# Fitting an antibody to the epsilon subunit of RNA polymerase

Oily side chains gain from being buried, while charged ones pay for the water they lose. A binder has to reconcile the two on the epsilon subunit of DNA-directed RNA polymerase from Bacillaceae, where aromatic and aliphatic residues lie among acids and lysines.

Target: MVFKVYYQEDPKNVPVREHTQVIYVEGESEREVRDKIKDFPYNIEYVEAVTGAYYEYEKKNKEDFNVLELG

Starting antibody Fv: VH: EVQLVESGPALVKPTQTLTLTCSFSGFSLSTSGVYISWIRQPPGKALEWLALINISSSSNYITYSSSLKTRLTISKDTSKSQVVLTMTNMDPVDTATYYCARLTFRGGPEKPALDLWGRGTLVTVSS VL: QPVLTQPPSASGTPGQRVTISCSGSSSSFGSYFVSWYQQVPGTAPKLLIYGNNNRASGVPDRFSGSKSATSASLAISGLQSEDEADYYCAAIKIFSRPYVVFGGGTKLTVL

A model of the two together, with the target as the first chain:
């Protein structure tokens, strides 16, 4: 199952706060995905499941579409 | 024993396509967050990253070096425990030792590392 | 993508402490993870340090790493003749689009 993660760079690691960015992460649940990314230097704003037609739309229409597989 | 072994031609002519195979063994494919990466090193020069691909699922999650992406294709066959790199339009400047390496998250998702390297295979591009 | 700058060479005598720097060109270097690799001539690279400051299994505790927002360092204390090798830093970004960047390498000579 793929989750869309909305995030921003942590201000401590960059000189200027950036706009909300999006990545896609593979996982079994929102809780699992949040646990996998909690220690990354990013501020997580929102996480949602991306399935069915929504997934196919995102994959087809995002030029740099990429799904992260984390351990 | 955990191993990565590169195979492919030792000699390639200019303009030909190079095909390299990385055969891997000794670690579980059920563990998520495992990738195979290709890196090259021209004689006497620095390491240069080329590409990576995930191996723990049937989906393909691939990234290429931005400078070489138009020449590279990486693929996998998990039933054979192999990753294949192709590089088109070879030139003498592409003469290098080509390594495959495993990218894993050691101690957590925030700690990525190339923790296992093959011995490398020298590819010479010459007429 | 960041450019990682290492000094092309470093040297020390047995028993001394040597540091090798790795400077990032990008303002986002602080969000990357750094790893360090040792390459003895004629062999494949070997992981020394991952996640900025963690030693890989079997690596002596005289090897250590550190990282700031703009740079990383590999330190080798109690320098030994077998430490003569090339040393590479790598920045690894997994979040968003995963990729790897290597530094230019540092040739360490043990005098």
């Amino acid at each position: 199952m793929v989750f869309k993660v909305y995030y921003q760079e942590d201000p401590k690691n960059v000189p200027v706060r950036e706009h909300t960015q999006v990545i896609y992460v593979e996982g079994e649940s929102e809780r699992e995905v949040r646990d996998k990314i909690k220690d990354f230097p990013y501020n997580i704003e929102y996480v949602e499941a991306v399935t069915g037609a929504y997934y196919e739309y995102e994959k087809k229409n995002k030029e740099d579409f990429n799904v992260l597989e984390l351990g | 024993e955990v191993q990565l072994v590169e195979s492919g031609p030792a000699l390639v002519k200019p303009t030909q396509t190079l095909t390299l195979t990385c055969s891997f063994s000794g670690f579980s494919l059920s563990t998520s967050g495992v990738y195979i990466s290709w890196i090259r090193q021209p004689p006497g020069k620095a390491l240069e990253w080329l590409a990576l691909i995930n191996i723990s699922s049937s989906s393909n999650y691939i990234t290429y070096s931005s400078s070489l992406k138009t020449r590279l294709t990486i693929s996998k066959d998990t039933s054979k425990s192999q990753v294949v790199l192709t590089m088109t339009n070879m030139d003498p400047v592409d003469t290098a030792t080509y390594y495959c390496a495993r990218l894993t998250f050691r101690g957590g998702p925030e700690k990525p590392a190339l923790d296992l390297w093959g011995r490398g295979t020298l590819v010479t591009v010459s007429s | 993508q960041p450019v990682l700058t290492q000094p092309p060479s470093a040297s020390g005598t047995p028993g001394q402490r040597v540091t090798i720097s790795c400077s990032g060109s990008s303002s986002s270097f602080g969000s990357y993870f750094v790893s360090w690799y040792q390459q003895v001539p004629g062999t494949a690279p070997k992981l020394l340090i991952y996640g900025n400051n963690n030693r890989a299994s079997g690596v002596p505790d005289r090897f250590s790493g550190s990282k700031s927002a703009t740079s990383a360092s590999l330190a080798i204390s109690g320098l030994q003749s077998e430490d003569e090798a090339d040393y590479y830093c790598a920045a690894i970004k997994i979040f968003s689009r995963p990729y790897v960047v290597f530094g230019g390498g540092t040739k360490l000579t043990v005098l």

Every structure and effect on binding here was computed rather than measured. H: and L: mark the binder's heavy and light chains, and unprefixed residues belong to the target. Numbering is sequential along each chain and follows no antibody scheme. A script chose each substitution and applied it to the best design so far, the incumbent. The starting Fv could not be placed reliably on the target.

## Mutant 1: H:P109N

With H:P109N, the binder was predicted to outperform the starting design. A credible complex emerged, with the new CDR-H3 asparagine resting against D39. Removing proline's ring may have freed the loop to take a better shape, though there were no dependable earlier contacts to compare. This became the incumbent.

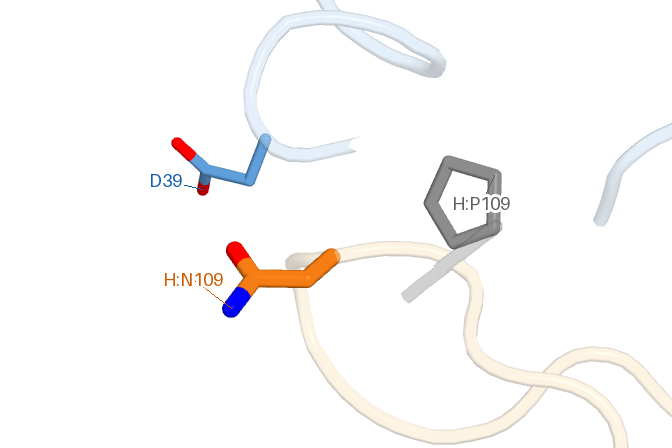
H:P109N near D39, with the old binder laid onto the new pose, the old side chain gray, the new one orange and target residues blue. Dashes in these pictures mark polar contacts in a single prediction; the discussion ignores those that don't recur across predictions.

## Mutant 2: H:G33I

The H:G33I variant's predicted affinity sank far below the incumbent's. This CDR-H1 glycine had grazed the target's tail at E69, L70 and G71, and with isoleucine no reliable complex formed. A branched side chain probably needed more room than the spot offered.

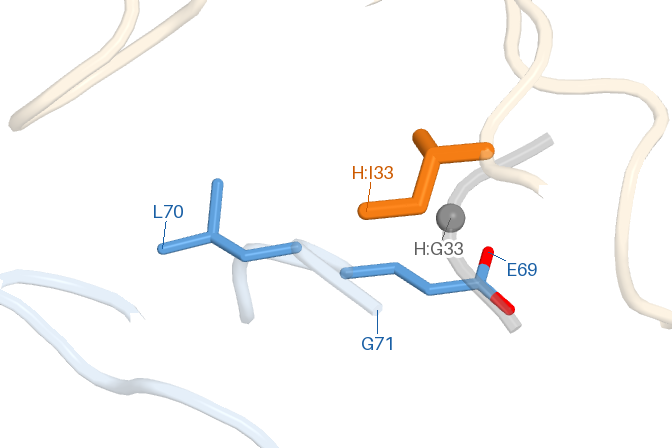
H:G33I with target residues E69, L70 and G71.

## Mutant 3: H:E110F

In silico, H:E110F looked like an upgrade. The CDR-H3 glutamate had lain against K36, F40 and G71; phenylalanine kept K36 and F40 and traded G71 for L70. An aromatic ring plausibly suited these greasy neighbours, including lysine's hydrocarbon stem, better than a carboxylate. Although H:Y61 lost contact with E69 and L:F95 with I44, the substitution was carried forward.

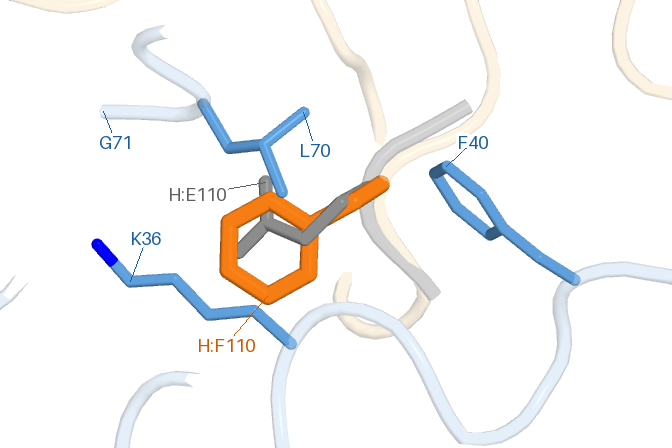
H:E110F with K36, F40, L70 and G71.

## Mutant 4: H:G33L

H:G33L was classed by the prediction as strongly affinity-reducing. Glycine's light touch on E69, L70 and G71 again gave way to an uncertain placement. Leucine branches farther from the backbone than isoleucine, so branch position was apparently not the issue.

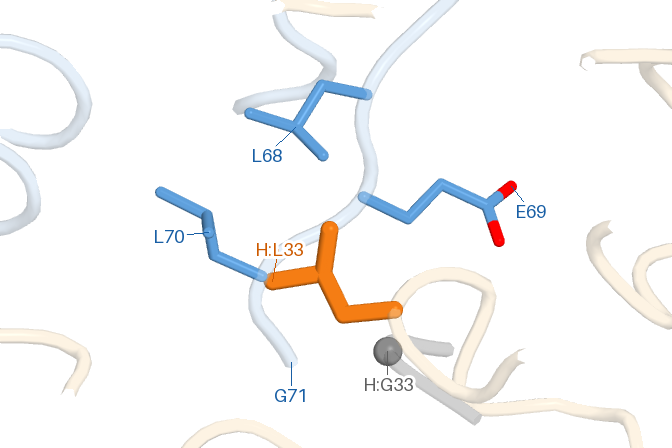
H:G33L laid onto the earlier design's pose, with L68, E69, L70 and G71.

## Mutant 5: H:G33N

Following H:G33N, computed affinity fell steeply relative to the incumbent. The polar amide left the binder as poorly placed as the hydrocarbons had. Together, these results suggested that the position needed glycine's tiny size beside the tail, or a backbone conformation that other residues adopt less easily.

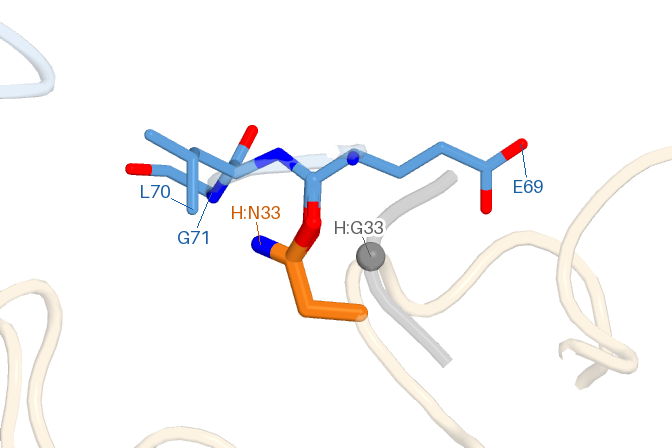
H:G33N beside E69, L70 and G71.

## Mutant 6: L:S31N

The L:S31N binder was predicted to underperform the incumbent badly. In CDR-L1, the serine's backbone had hydrogen-bonded to Y42, whereas asparagine bonded to E9 and N13. The new bonds evidently did not compensate, perhaps because accommodating the longer side chain drew the loop away from Y42.

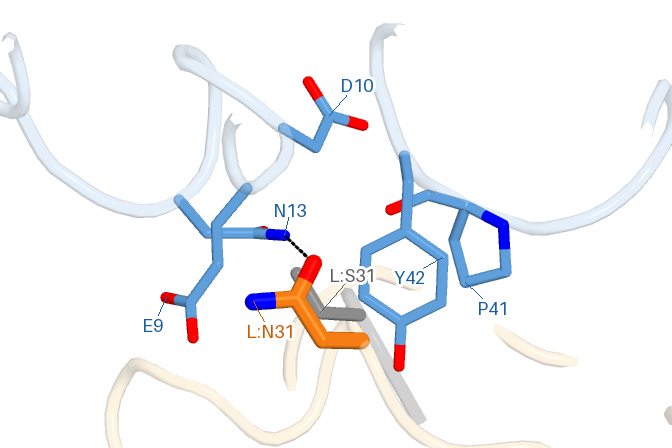
L:S31N with E9, D10, N13, P41 and Y42.

## Mutant 7: H:Y35H

Predicted affinity for H:Y35H dropped below the incumbent's. The CDR-H1 tyrosine had hydrogen-bonded to the backbone of E69, but histidine only brushed L68 and E69, probably being too short to make that bond. H:S32 gained contact with E69, while H:Y61 lost V67.

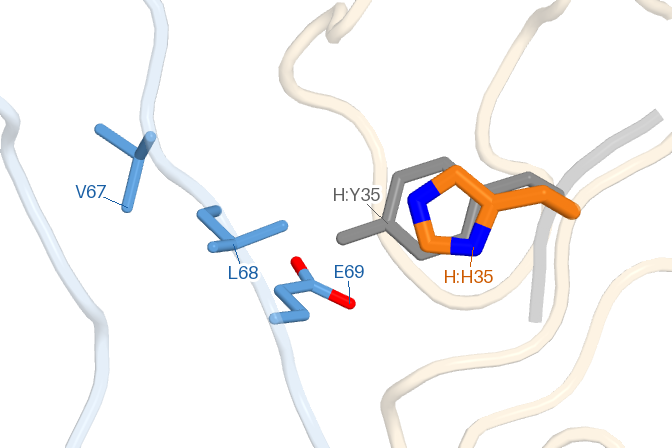
H:Y35H with V67, L68 and E69.

## Mutant 8: H:F110G

H:F110G looked like a downgrade in the model. The ring's contacts with K36, F40 and L70 dwindled to a faint touch on F40, and H:F105 lost L68. A new salt bridge between L:R97 and D64 apparently could not offset the missing hydrophobic packing.

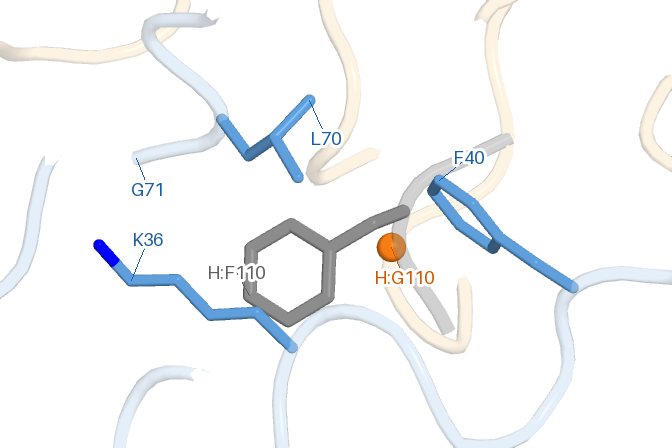
H:F110G with K36, F40, L70 and G71.

## Mutant 9: H:Y61M

The prediction classed H:Y61M as affinity-reducing. Tyrosine in CDR-H2 had covered N66, V67 and L68, and methionine missed V67. Elsewhere, H:F105 and L:I94 lost L68 and H:F110 lost F40, although H:S32 gained contact with E69 and H:N109 a hydrogen bond to D39. A broad, rigid ring may have steadied the tail better than a flexible thioether.

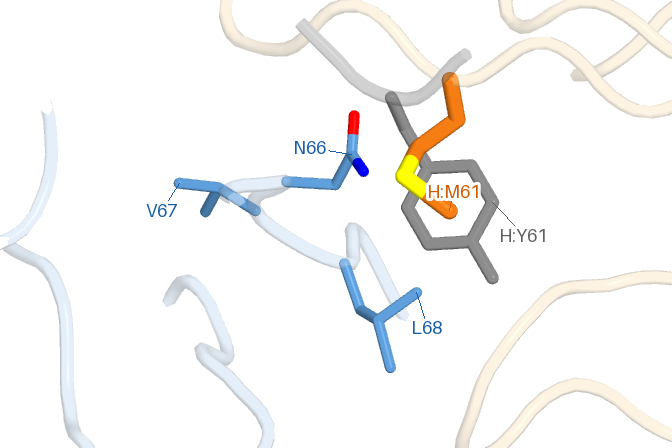
H:Y61M with N66, V67 and L68.

## Mutant 10: H:F110V

Modelled affinity decreased sharply with H:F110V. Valine retained K36 and L70 but did not reach F40, and H:F105 again lost L68. Being hydrophobic was seemingly not enough without the ring's reach. The contacts did not explain why valine fared worse than glycine.

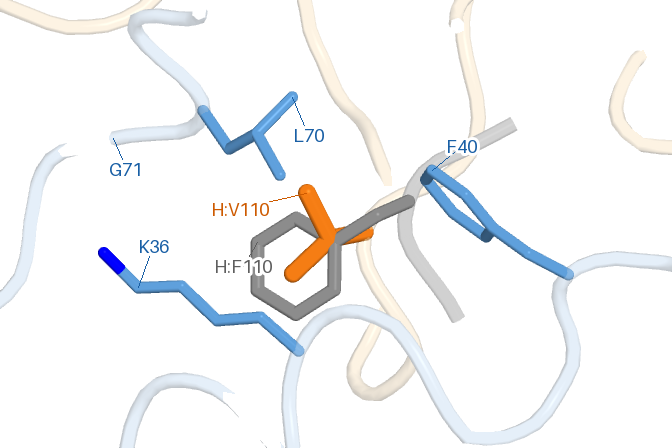
H:F110V with K36, F40, L70 and G71.

## Mutant 11: H:Y35A

With H:Y35A, the binder was expected to perform far worse than the incumbent. Alanine removed both the ring and the hydroxyl from a residue that had bonded to E69's backbone, and no trustworthy complex remained. Histidine's milder penalty suggested that ring bulk helped even without the bond.

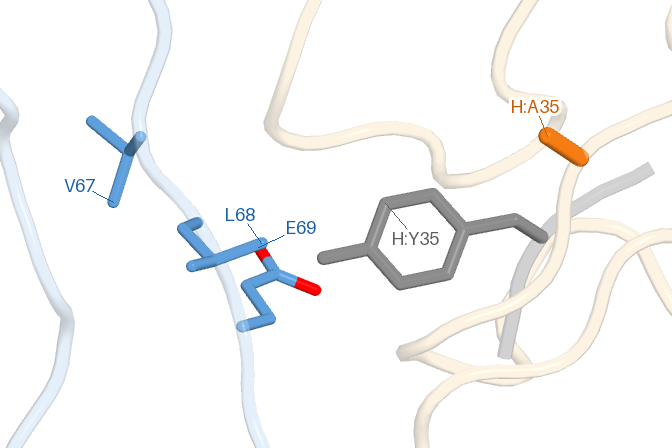
H:Y35A with V67, L68 and E69.

## Mutant 12: L:P98T

The L:P98T variant's predicted affinity rose above the incumbent's. The CDR-L3 proline had made no lasting target contact, and threonine merely skimmed L68. Nearby, L:I94 gave up L68 and gained a hydrogen bond from its backbone to Y42. The benefit was probably indirect, with the loop resettling once proline's constraint was gone. This became the new incumbent.

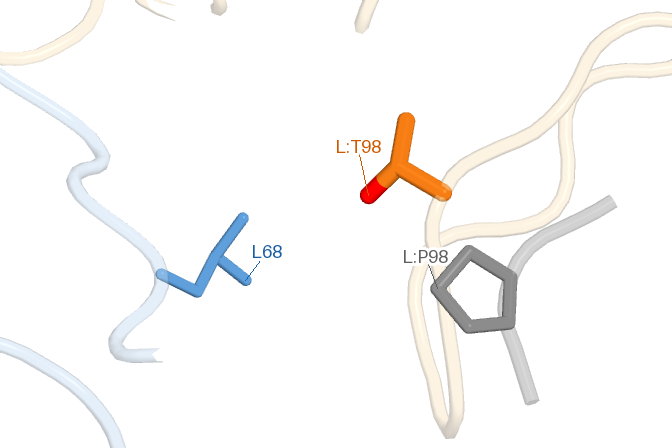
L:P98T near L68.

## Mutant 13: L:G30R

In silico, L:G30R looked like a severe downgrade. The CDR-L1 glycine had just reached P41, whereas arginine put a positive charge near K12. L:I94 and L:F95 lost their backbone bonds to Y42, and H:S59 its bond to E69. Repulsion and added bulk likely outweighed new contacts from L:S31 to Y42 and H:N54 to E69.

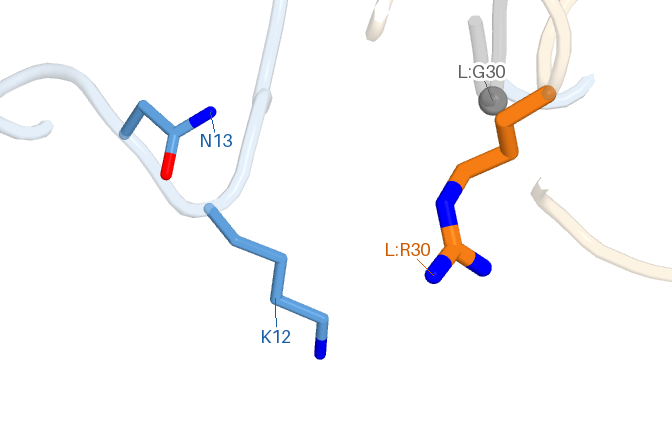
L:G30R with K12 and N13.

## Mutant 14: H:N54V

H:N54V was classed as roughly affinity-neutral by the prediction. Both side chains made only glancing contact with E69 from CDR-H2, which may explain the tolerance. H:S59 lost its hydrogen bond to E69 at no clear cost, suggesting that this bond alone was dispensable. The incumbent stayed.

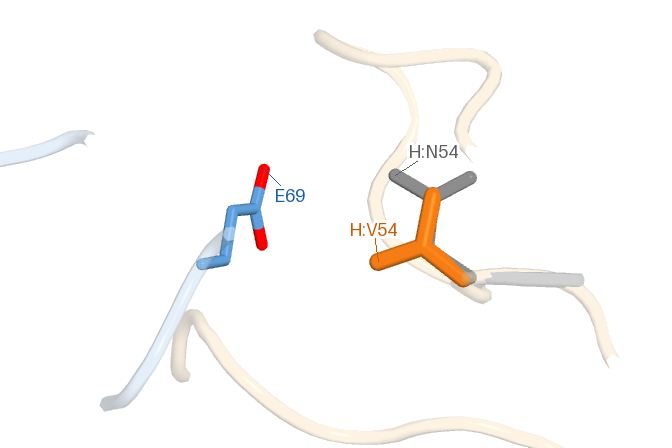
H:N54V near E69.

## Mutant 15: L:F95Q

After L:F95Q, computed affinity decreased greatly. This CDR-L3 phenylalanine had nestled among Y7, I23, I37, F40, Y42 and L68, with its backbone bonded to Y42. Glutamine held no steady contact, and the binder shifted, losing the H:S32 bond to E26, the H:S59 bond to E69 and the H:Y61 contact with V67. The ring had likely anchored the whole arrangement in a pocket too oily for an amide.

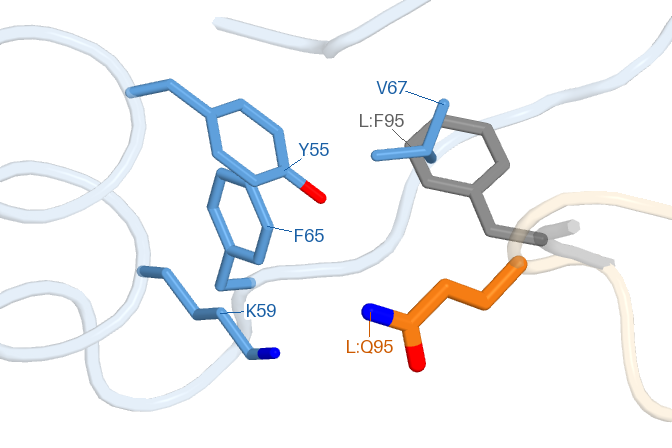
L:F95Q, with the old binder laid onto the new pose and Y55, K59, F65 and V67 drawn.

## Mutant 16: L:S31D

The L:S31D binder was predicted to fall far short of the incumbent. By now the serine hydrogen-bonded to E9 as well as to Y42, and with aspartate the placement became unreliable. A carboxylate would be expected to repel E9, but neutral asparagine had also fared badly, so size probably mattered alongside charge.

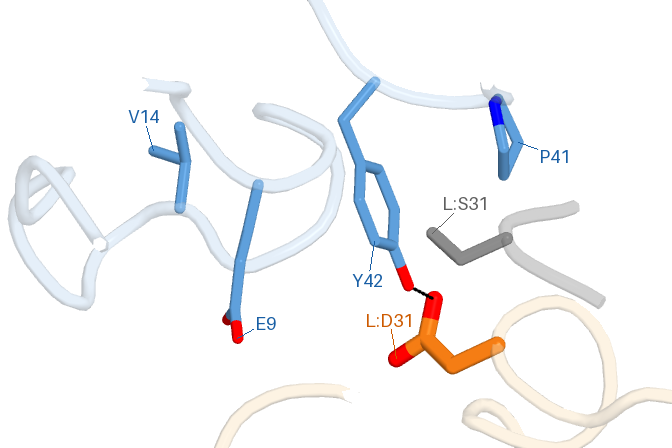
L:S31D with E9, V14, P41 and Y42.

## Mutant 17: H:F105L

Predicted affinity for H:F105L sank well below the incumbent's, a large loss. The CDR-H3 phenylalanine had lain across L68 and L70, and leucine yielded no convincing complex. A smaller aliphatic group may have been unable to span those leucines as the flat ring did.

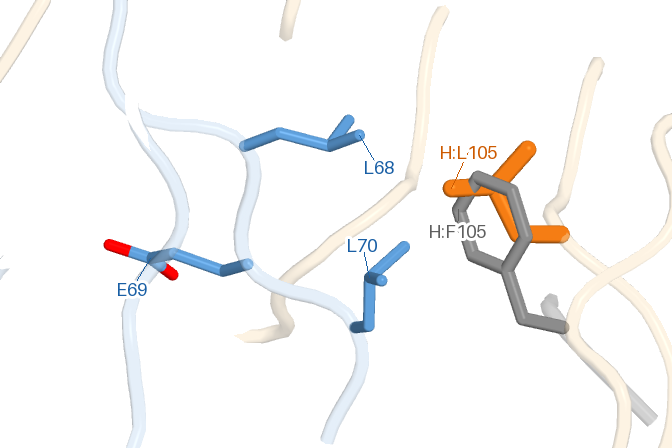
H:F105L with L68, E69 and L70.

## Mutant 18: H:F105W

H:F105W looked like a major downgrade in the model. Tryptophan kept L70 but lost L68, and H:F110 also lost L70. Hydrogen bonding to E69 passed from H:S59 to H:N54 and H:S57. With both a smaller and a larger replacement faring poorly, the space seemed closely matched to phenylalanine.

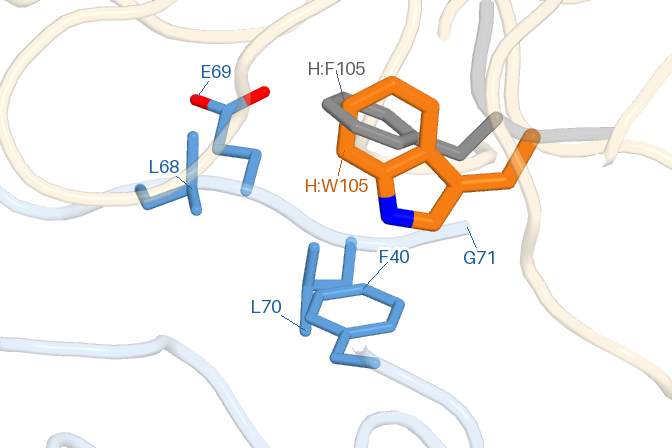
H:F105W with F40, L68, E69, L70 and G71.

## The final design

The best design overall was mutant 12, carrying H:P109N, H:E110F and L:P98T. It had a confidently modelled interface and was predicted to bind far better than the starting Fv.

Final Fv: VH: EVQLVESGPALVKPTQTLTLTCSFSGFSLSTSGVYISWIRQPPGKALEWLALINISSSSNYITYSSSLKTRLTISKDTSKSQVVLTMTNMDPVDTATYYCARLTFRGGNFKPALDLWGRGTLVTVSS VL: QPVLTQPPSASGTPGQRVTISCSGSSSSFGSYFVSWYQQVPGTAPKLLIYGNNNRASGVPDRFSGSKSATSASLAISGLQSEDEADYYCAAIKIFSRTYVVFGGGTKLTVL

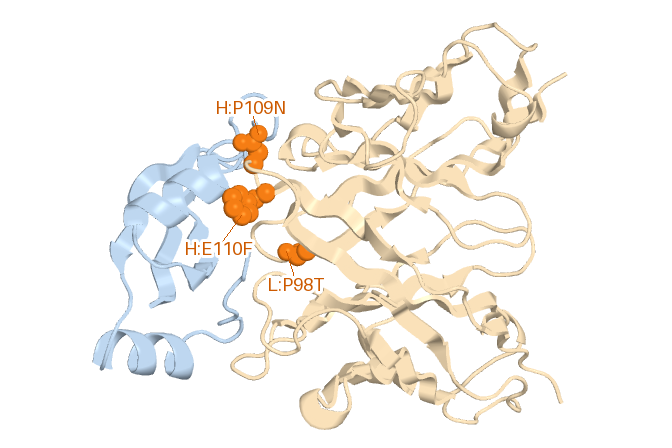
The final complex, with the target pale blue, the binder pale orange and side chains that differ from the start as orange spheres.

## What this target wants

The predictions favored aromatic rings on the target's hydrophobic patches. L:F95 filled the pocket around Y7, I23, I37, F40, Y42 and L68; H:F105 spanned L68 and L70; and H:F110 lay against K36, F40 and L70. Phenylalanine beat every alternative tried at those positions. Tyrosine was preferred at H:Y61, along N66 to L68, and at H:Y35, which reached E69's backbone.

Polar contacts surrounded that core. L:S31, L:I94 and L:F95 bonded to Y42 through their backbones, and small, neutral serine suited position L:31 beside E9. The final model also had L:K93 pairing with E9, L:F33 against F40 and P41, the L:S96 backbone bonded to Y7, H:S32 bonded to E26, and H:S56 and H:S59 bonded to E69, although those residues were never varied.

The predictions also favored asparagine at H:109 and threonine at L:98 over proline, probably for loop shape. They argued against replacing glycine at H:33, placing a bulky positive charge near K12, putting an acid beside E9, or disturbing the aromatic fit, even in exchange for new hydrogen bonds or a salt bridge.